User: The target is the thaumatin-like protein from Pisum sativum.

Target sequence: MRFQLGCLYSMFGLSLTAYRRLWEWQLNSGQTWSIDIPAGTSSGRIWGRTGCNFDGSGRGSCQTGDCGGALSCSLSGQPPLTLAEFTLNGGNNQDYFDLSVIDGFNIPMQFAPTSNGCNKVRTCREKSCPDAYQYPSDDTKTVSCPGGTNYRIVFCP

Starting minibinder sequence: MSERITIEIELPGREFRPLDDTRSGDSERTMRAEPDDDDRYRVTASIEVDGDSILFEALMNAEALERFLAAN

The predicted pose of the binder on its target:
């Protein structure tokens, strides 16, 4: 059994990537980052990068999920990357979400609803996982929950 | 206020570091909002963990962006 690189190797040091524009998050010691996302947000994506090394100007590279060597991405991440995708639609009261490995697999992920009694969990621990998009037309892999549902995305579940 | 949806991002076995109150510009996270078209902004945010990072990207109209900034 192979170990997942992102899950085993990210135990050291402070990041070189922090800078603030319009707001600042204070993190308690722990394992969770909370993002409050407004209803109506579309084309949402969450992914992880592994093996990153950036200098003081924010230039560098990542081994996986890299976005043109930039600390702050303005480009889509480069393969391989495991991708969580979502559109949170308050207007029609449905959220849509999925996992995708069309662009490869780098970090195991779980995308789970945590409210509204929704229990449609997607989990992907390997490239061939059945829960994630394997090709662009694999649309049974997108699921929905009522609008206003909260979620948890777990890396290395 | 407007409805919002919380996504909690969890990394079992790793810790996000607390904000260091002694460092200038010391947030472990970045956020950007850039125009995407006439009515929408491309919002990106990231957090770094031990040389790895987690990225968030989404499209928001101006009203949604204001709510996002107020909440985060």
């Amino acid at each position: 059994m192979r170990f997942q690189l992102g899950c085993l190797y990210s135990m050291f040091g402070l990041s070189l990537t922090a800078y603030r524009r319009l707001w600042e998050w204070q993190l308690n010691s722990g394992q969770t980052w909370s993002i409050d996302i407004p209803a109506g947000t579309s084309s949402g994506r969450i992914w992880g990068r592994t093996g990153c090394n950036f200098d003081g100007s924010g230039r560098g590279s990542c081994q996986t999920g890299d976005c043109g060597g930039a600390l702050s991405c303005s480009l889509s991440g480069q393969p391989p990357l495991t991708l969580a995708e979502f559109t949170l639609n308050g207007g029609n009261n449905q959220d849509y979400f999925d996992l995708s490995v069309i662009d490869g697999f780098n970090i195991p992920m779980q995308f789970a609803p945590t409210s509204n009694g929704c229990n449609k969990v997607r989990t992907c621990r390997e490239k061939s996982c059945p829960d994630a998009y394997q090709y662009p037309s694999d649309d049974t892999k997108t699921v929905s929950c009522p609008g206003g549902t909260n979620y948890r995305i777990v890396f290395c579940p | 206020m407007s409805e919002r949806i919380t996504i909690e991002i969890e990394l079992p076995g790793r810790e996000f570091r607390p904000l260091d109150d002694t460092r200038s510009g010391d947030s472990e996270r970045t956020m950007r909002a850039e125009p995407d078209d006439d009515d929408r902004y491309r919002v990106t945010a990231s957090i770094e963990v031990d040389g790895d990072s987690i990225l968030f990207e989404a499209l928001m109209n101006a009203e949604a962006l204001e709510r996002f900034l107020a909440a985060n």

All structures and effects discussed here come from computational prediction, not measurement.

Assume L to V at position 55 of the binder were introduced. L55 is in strand 4, but its contacts are unknown because the starting design has no reliable placement on the target. Is binding predicted to drop?

Advisor: No, it's predicted to rise, and this mutant becomes the current lead. V55 pairs its backbone with target W47 and rests against W47, R49 and C73. Valine favors strands, which may help hold this segment in shape for pairing.

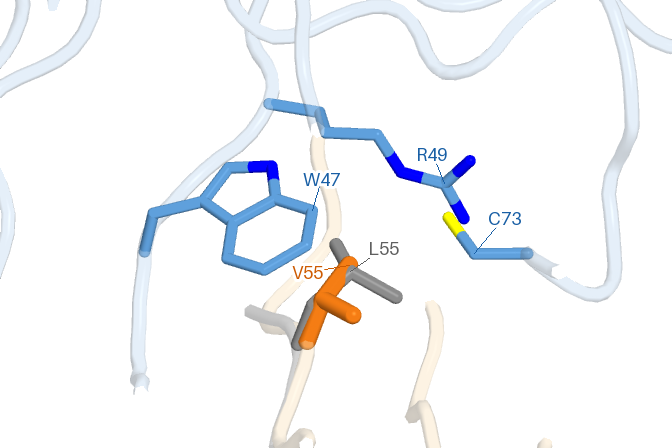
L to V at position 55 beside target W47, R49 and C73, with the old side chain gray, the new one orange and target residues blue. Throughout, dashed lines are the polar contacts of just the one model drawn; the text follows the consensus of the predictions, so the two can differ.

User: Next door, F56 sits against target I35, I37, I46 and F86. Identify the predicted impact of F to Q at position 56.

Advisor: Predicted binding strength falls sharply, and the mutant has no dependable docking position. A polar amide is probably a poor substitute for an aromatic ring in this hydrophobic patch.

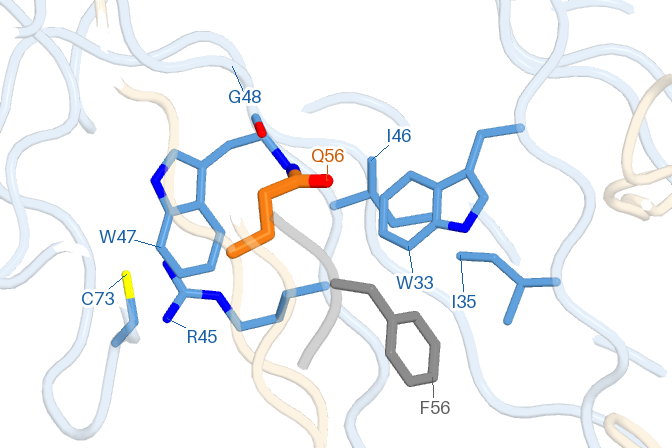
F to Q at position 56, laid onto the earlier pose, near target I35, I46 and W47.

User: Is binding preserved with F to W at position 56, against that same patch?

Advisor: No, it's predicted to be reduced, though less than with glutamine, and the placement is again uncertain. Tryptophan is aromatic but bulkier, so the site seems to select for size as well as hydrophobicity. The current lead keeps F56.

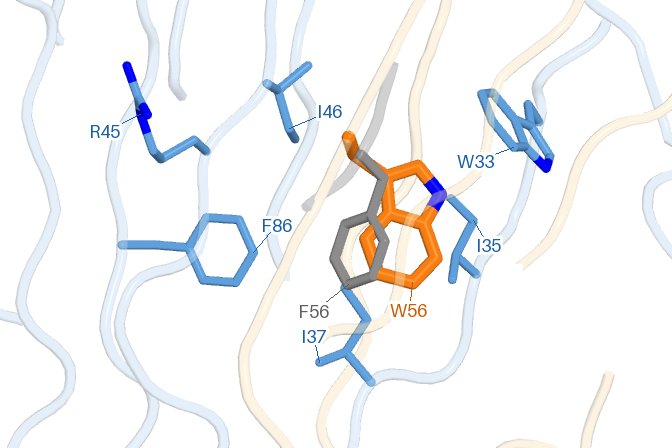
F to W at position 56, with target I35, I37, I46 and F86.

User: Loop residue G13 only grazes target W25 and Q26, while A64 in the helix touches target P38. What are G to L at position 13 and A to Y at position 64 likely to do together?

Advisor: Likely diminish binding greatly, with no convincing complex predicted. Leucine could restrict the loop, or tyrosine could crowd target P38, but the two effects can't be separated. Neither mutation is kept.

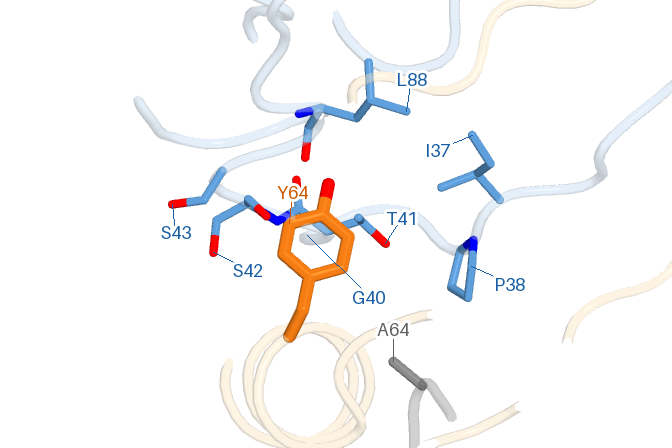
A to Y at position 64, laid onto the earlier pose, near target P38, G40 and T41.

User: E57 in strand 4 makes both a backbone hydrogen bond and a salt bridge with target R45. Is binding lower or higher after E to N at position 57?

Advisor: Much lower, by prediction, and the binder no longer docks reliably. Asparagine lacks the charge to complement target R45 and is less suited to a strand, either of which could matter. E57 stays.

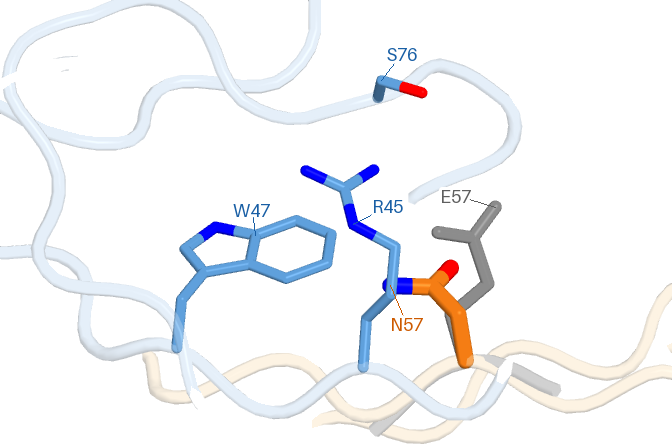
E to N at position 57, laid onto the earlier pose, with target R45, W47 and S76.

User: Further along that strand, L59 bonds to the backbone of target S42 and touches S43. Assume L to R at position 59 were introduced. Is binding predicted to drop?

Advisor: No, it's predicted to stay about level, so the current lead stands. R59 keeps both interactions, although binder R14 loses contact with target W25. This position probably works mainly through its backbone.

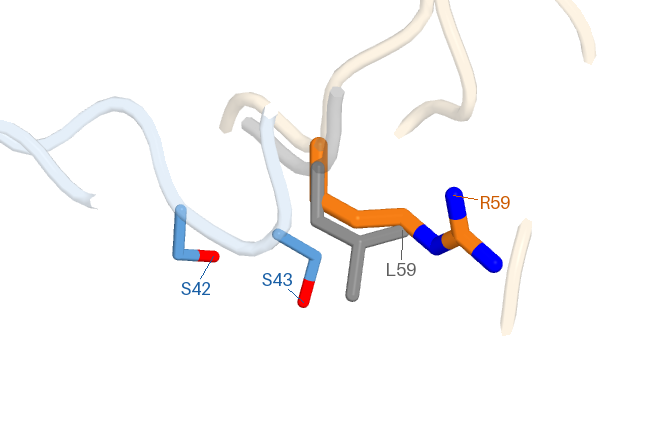
L to R at position 59, beside target S42 and S43.

User: D52, also in strand 4, touches target T50 and hydrogen-bonds to the backbone of target G51. Identify the predicted impact of D to L at position 52.

Advisor: Predicted binding strength increases, making this the current lead. L52 settles against target G48, I107 and F155, a nonpolar surface that plausibly suits leucine better than aspartate. The pose also shifts: binder E3 takes over from I5 in pairing with target I37 and touching L88, which brings it near the like-charged target D95. Binder R4 loses a contact with target D36.

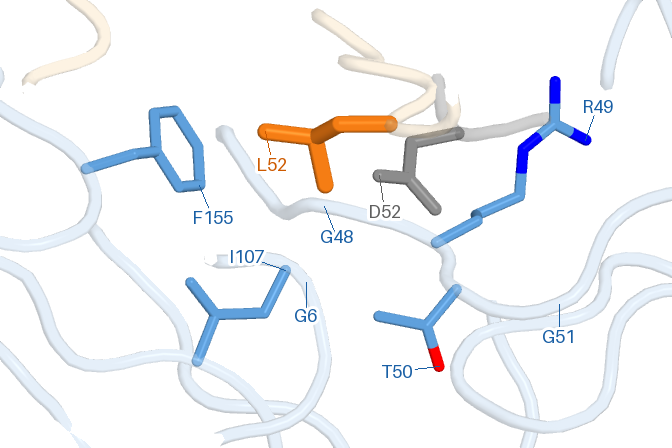
D to L at position 52, with target G48, T50, G51, I107 and F155.

User: In strand 1, T6 touches target T32, hydrogen-bonds to S34 and pairs with the backbones of Y151 and I153. Is binding preserved with T to E at position 6?

Advisor: Yes, essentially preserved in the prediction, and the current lead is unchanged. E6 touches target S34 and still pairs with Y151, but not I153. Binder R4 also loses backbone bonds to target N150 and Y151, as does binder E8 to target F155. The contacts don't explain why these losses cost so little.

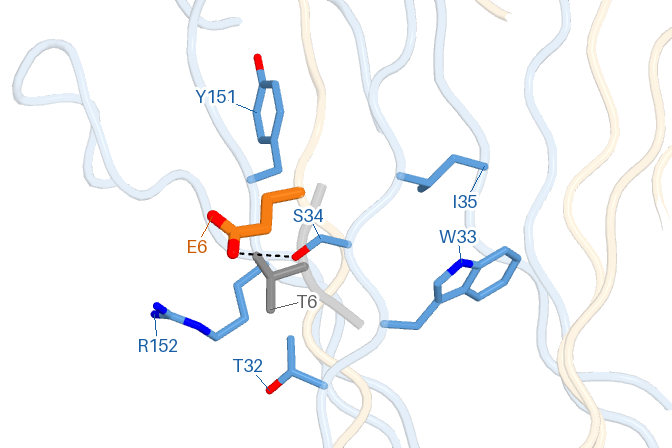
T to E at position 6, with target T32, S34, Y151 and R152.

User: V55 pairs with target W47 and lies against W47, R49 and C73. The binder's last residue, N72, hydrogen-bonds to the backbone of target D36. What are V to N at position 55 and N to F at position 72 likely to do?

Advisor: Likely diminish binding, so neither is kept. N55 retains valine's contacts and adds hydrogen bonds to target W47 and R49, while F72 finds no lasting partner. The pose shifts, returning target I37 from binder E3 to I5. Weaker strand preference at 55 or the lost bond at 72 could be responsible.

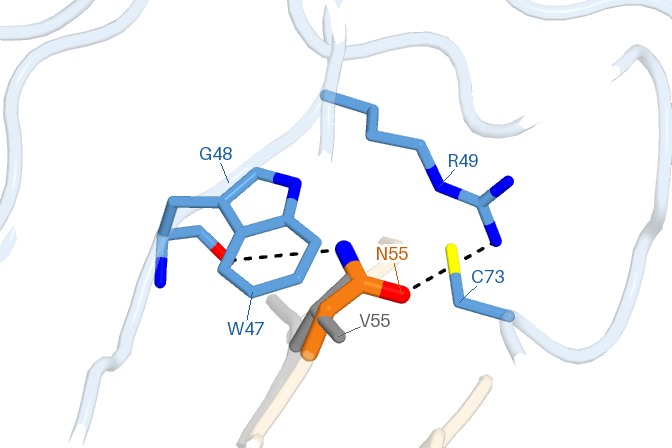
V to N at position 55, with target W47, R49 and C73.

User: I5 in strand 1 pairs with target I35 and nestles among I37, F86, Y151 and I153. Is binding lower or higher after I to F at position 5?

Advisor: Neither; it's predicted to be essentially the same. F5 keeps those contacts and also reaches target I46, L88 and F111. The pocket appears to accept a ring, but isoleucine may already fill it adequately. I5 stays.

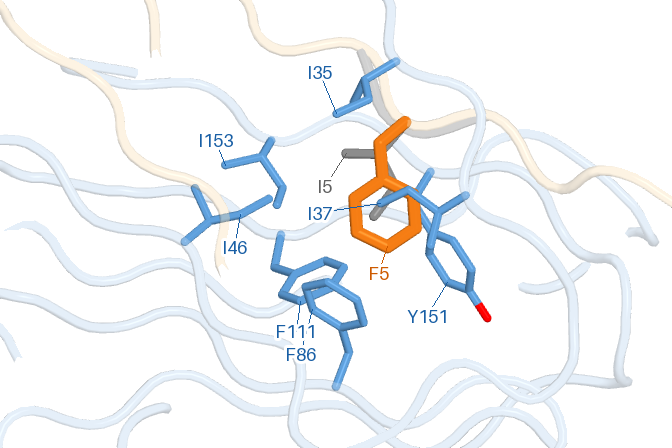
I to F at position 5, among target I35, I37, I46, F86, F111, Y151 and I153.

User: F68 in the helix leans on target I35 and P38. Assume F to L at position 68 were introduced. Is binding predicted to drop?

Advisor: Yes, it's predicted to drop, so F68 stays. L68 touches the same residues, but perhaps covers them less fully than the ring. Elsewhere, binder T30 loses contact with target L71 and S72.

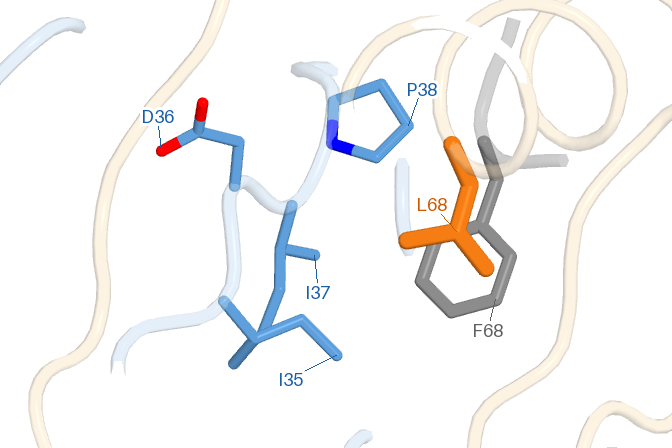
F to L at position 68, beside target I35 and P38.

User: E3 in strand 1 pairs with target I37, touches L88 and G148, bonds to the G148 backbone and sits near D95. Loop residue E10 pairs with target F155. Identify the predicted impact of E to Q at position 3 with E to R at position 10.

Advisor: Predicted binding strength increases, and both mutations enter the current lead. Q3 still meets target I37, L88 and G148, and now hydrogen-bonds to N89, D95 and the T149 backbone. R10 keeps its pairing and adds contact with target V154 and C156, despite approaching the positive R152. Relieving repulsion with target D95 is a plausible explanation, but neither mutation is tested alone.

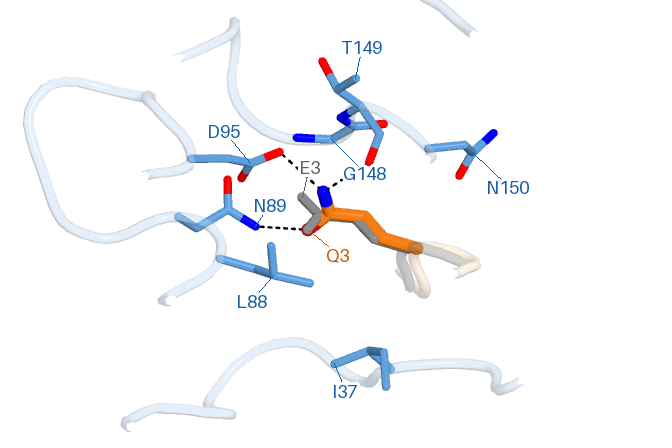
E to Q at position 3, with target I37, L88, N89, D95, G148 and T149.

User: Loop residues T22 and R23 have no persistent contact with the target. Is binding preserved with T to L at position 22 and R to S at position 23?

Advisor: Yes, it's predicted to be essentially preserved. Neither new residue engages the target consistently, which probably explains the indifference. The current lead stands.

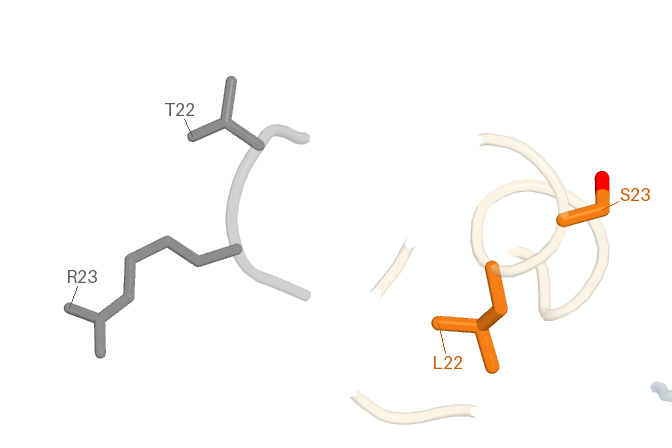
T to L at position 22 and R to S at position 23, with the old binder laid onto the new pose and no target residue near enough to draw.

User: R4 in strand 1 touches target S34, forms a salt bridge with D36 and bonds through its backbone to N150 and Y151. M60 in strand 4 rests on target P38 and T41. What are R to N at position 4 and M to Y at position 60 likely to do?

Advisor: Likely diminish binding greatly, so both are dropped. N4 keeps the backbone bonds and hydrogen-bonds to target I35 and D36, but loses the salt bridge and the S34 contact. Y60 touches the same residues as methionine. The missing charge is a reasonable suspect, though tyrosine's bulk could also contribute.

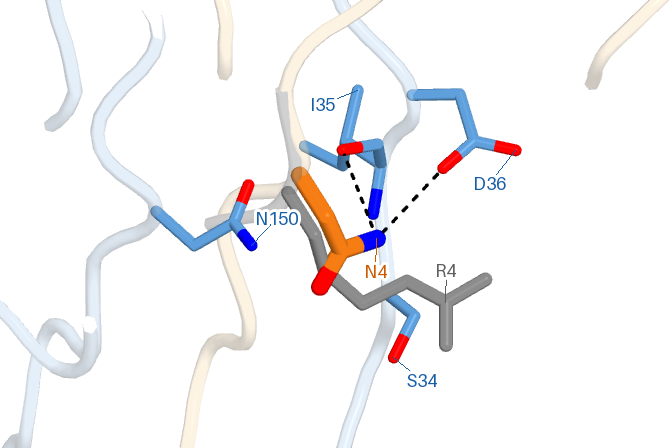
R to N at position 4, with target S34, I35, D36 and N150.

User: V49 in strand 3 lies against target W25. Is binding lower or higher after V to S at position 49?

Advisor: Lower, by prediction, so V49 stays. S49 makes no stable contact, probably being too small and polar to cover the tryptophan. Binder I9 also loses its pairing with target Q31, while binder L11 picks up target M11.

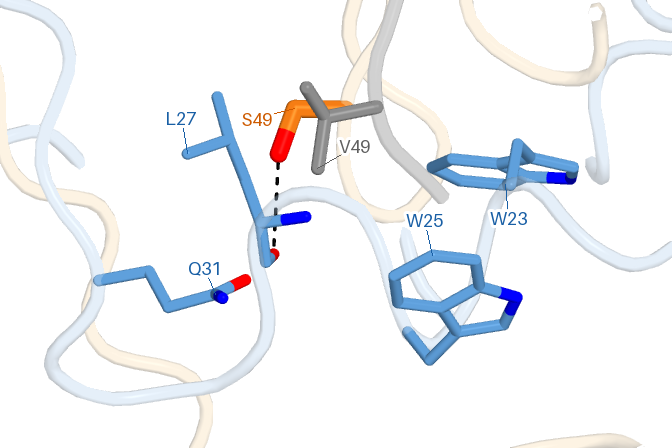
V to S at position 49, near target W23, W25, L27 and Q31.

User: T6 still contacts target T32, S34, Y151 and I153. E48 in strand 3 forms a salt bridge with target R49 and touches L71. Assume T to E at position 6 and E to H at position 48 were introduced. Is binding predicted to drop?

Advisor: No, it's predicted to rise, giving a new current lead. E6 pairs with target Y151 and I153 and forms a salt bridge with R152. H48 stays against target L71, trading the salt bridge for a bond to that residue's backbone. The pose shifts: binder P12 reaches target Q4 and Y19, and binder I9 switches from target Q31 to Q26. Binder R4 and E57 lose contact with target S34 and W47, respectively. The mutation at 6 was neutral alone in an earlier lead, so the gain could reflect H48, the combination or the changed background.

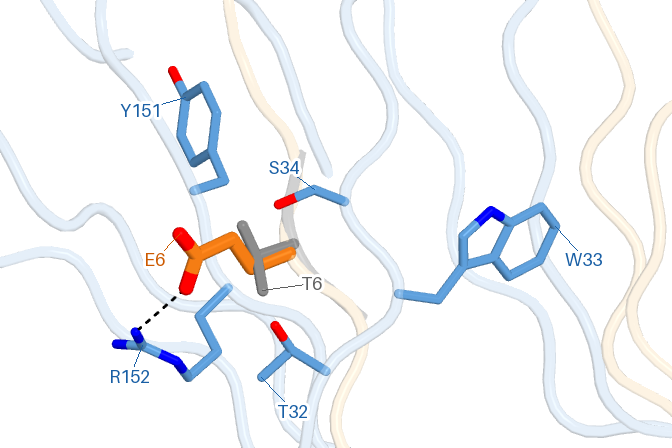
T to E at position 6, with target T32, S34, Y151 and R152.

User: Which design is best overall?

Advisor: That last mutant, which carries Q3, E6, R10, H48, L52 and V55. It has a confidently modelled interface and is predicted to bind far better than the start.

Final sequence: MSQRIEIEIRLPGREFRPLDDTRSGDSERTMRAEPDDDDRYRVTASIHVDGLSIVFEALMNAEALERFLAAN

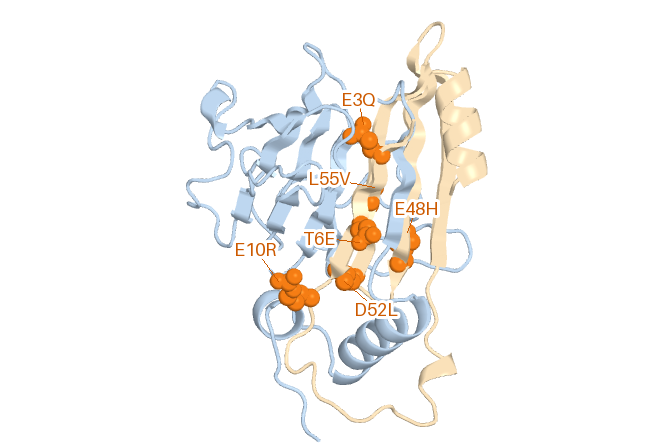
The whole final complex, with the target pale blue, the binder pale orange and side chains that differ from the start as orange spheres.

User: What does this target want from a binder?

Advisor: The predictions favor backbone pairing along binder strands 1 and 4, with well-fitted hydrophobic side chains. Strand 1 runs along target W33 to I37 and Y151 to F155, while strand 4 follows target S42 to R49.

On the binder, they favor phenylalanine at 56 for the patch around target I35, I37, I46 and F86, with isoleucine or phenylalanine at 5. They also favor valine at 55 and 49, phenylalanine at 68 and leucine at 52, which ends up against target L22.

Among polar positions, they favor glutamate at 57 for target R45. Arginine at 4 for target D36, glutamine at 3 near target D95, glutamate at 6 for target R152, R10 and H48 also feature, though their support comes from paired mutations. Binder positions 22, 23 and 59 look tolerant.

The predictions argue against polar or oversized residues at 56, serine at 49, leucine at 68 and asparagine at 57. Enlarging 13 and 64 together is also disfavored, and extra contacts alone don't guarantee a predicted gain.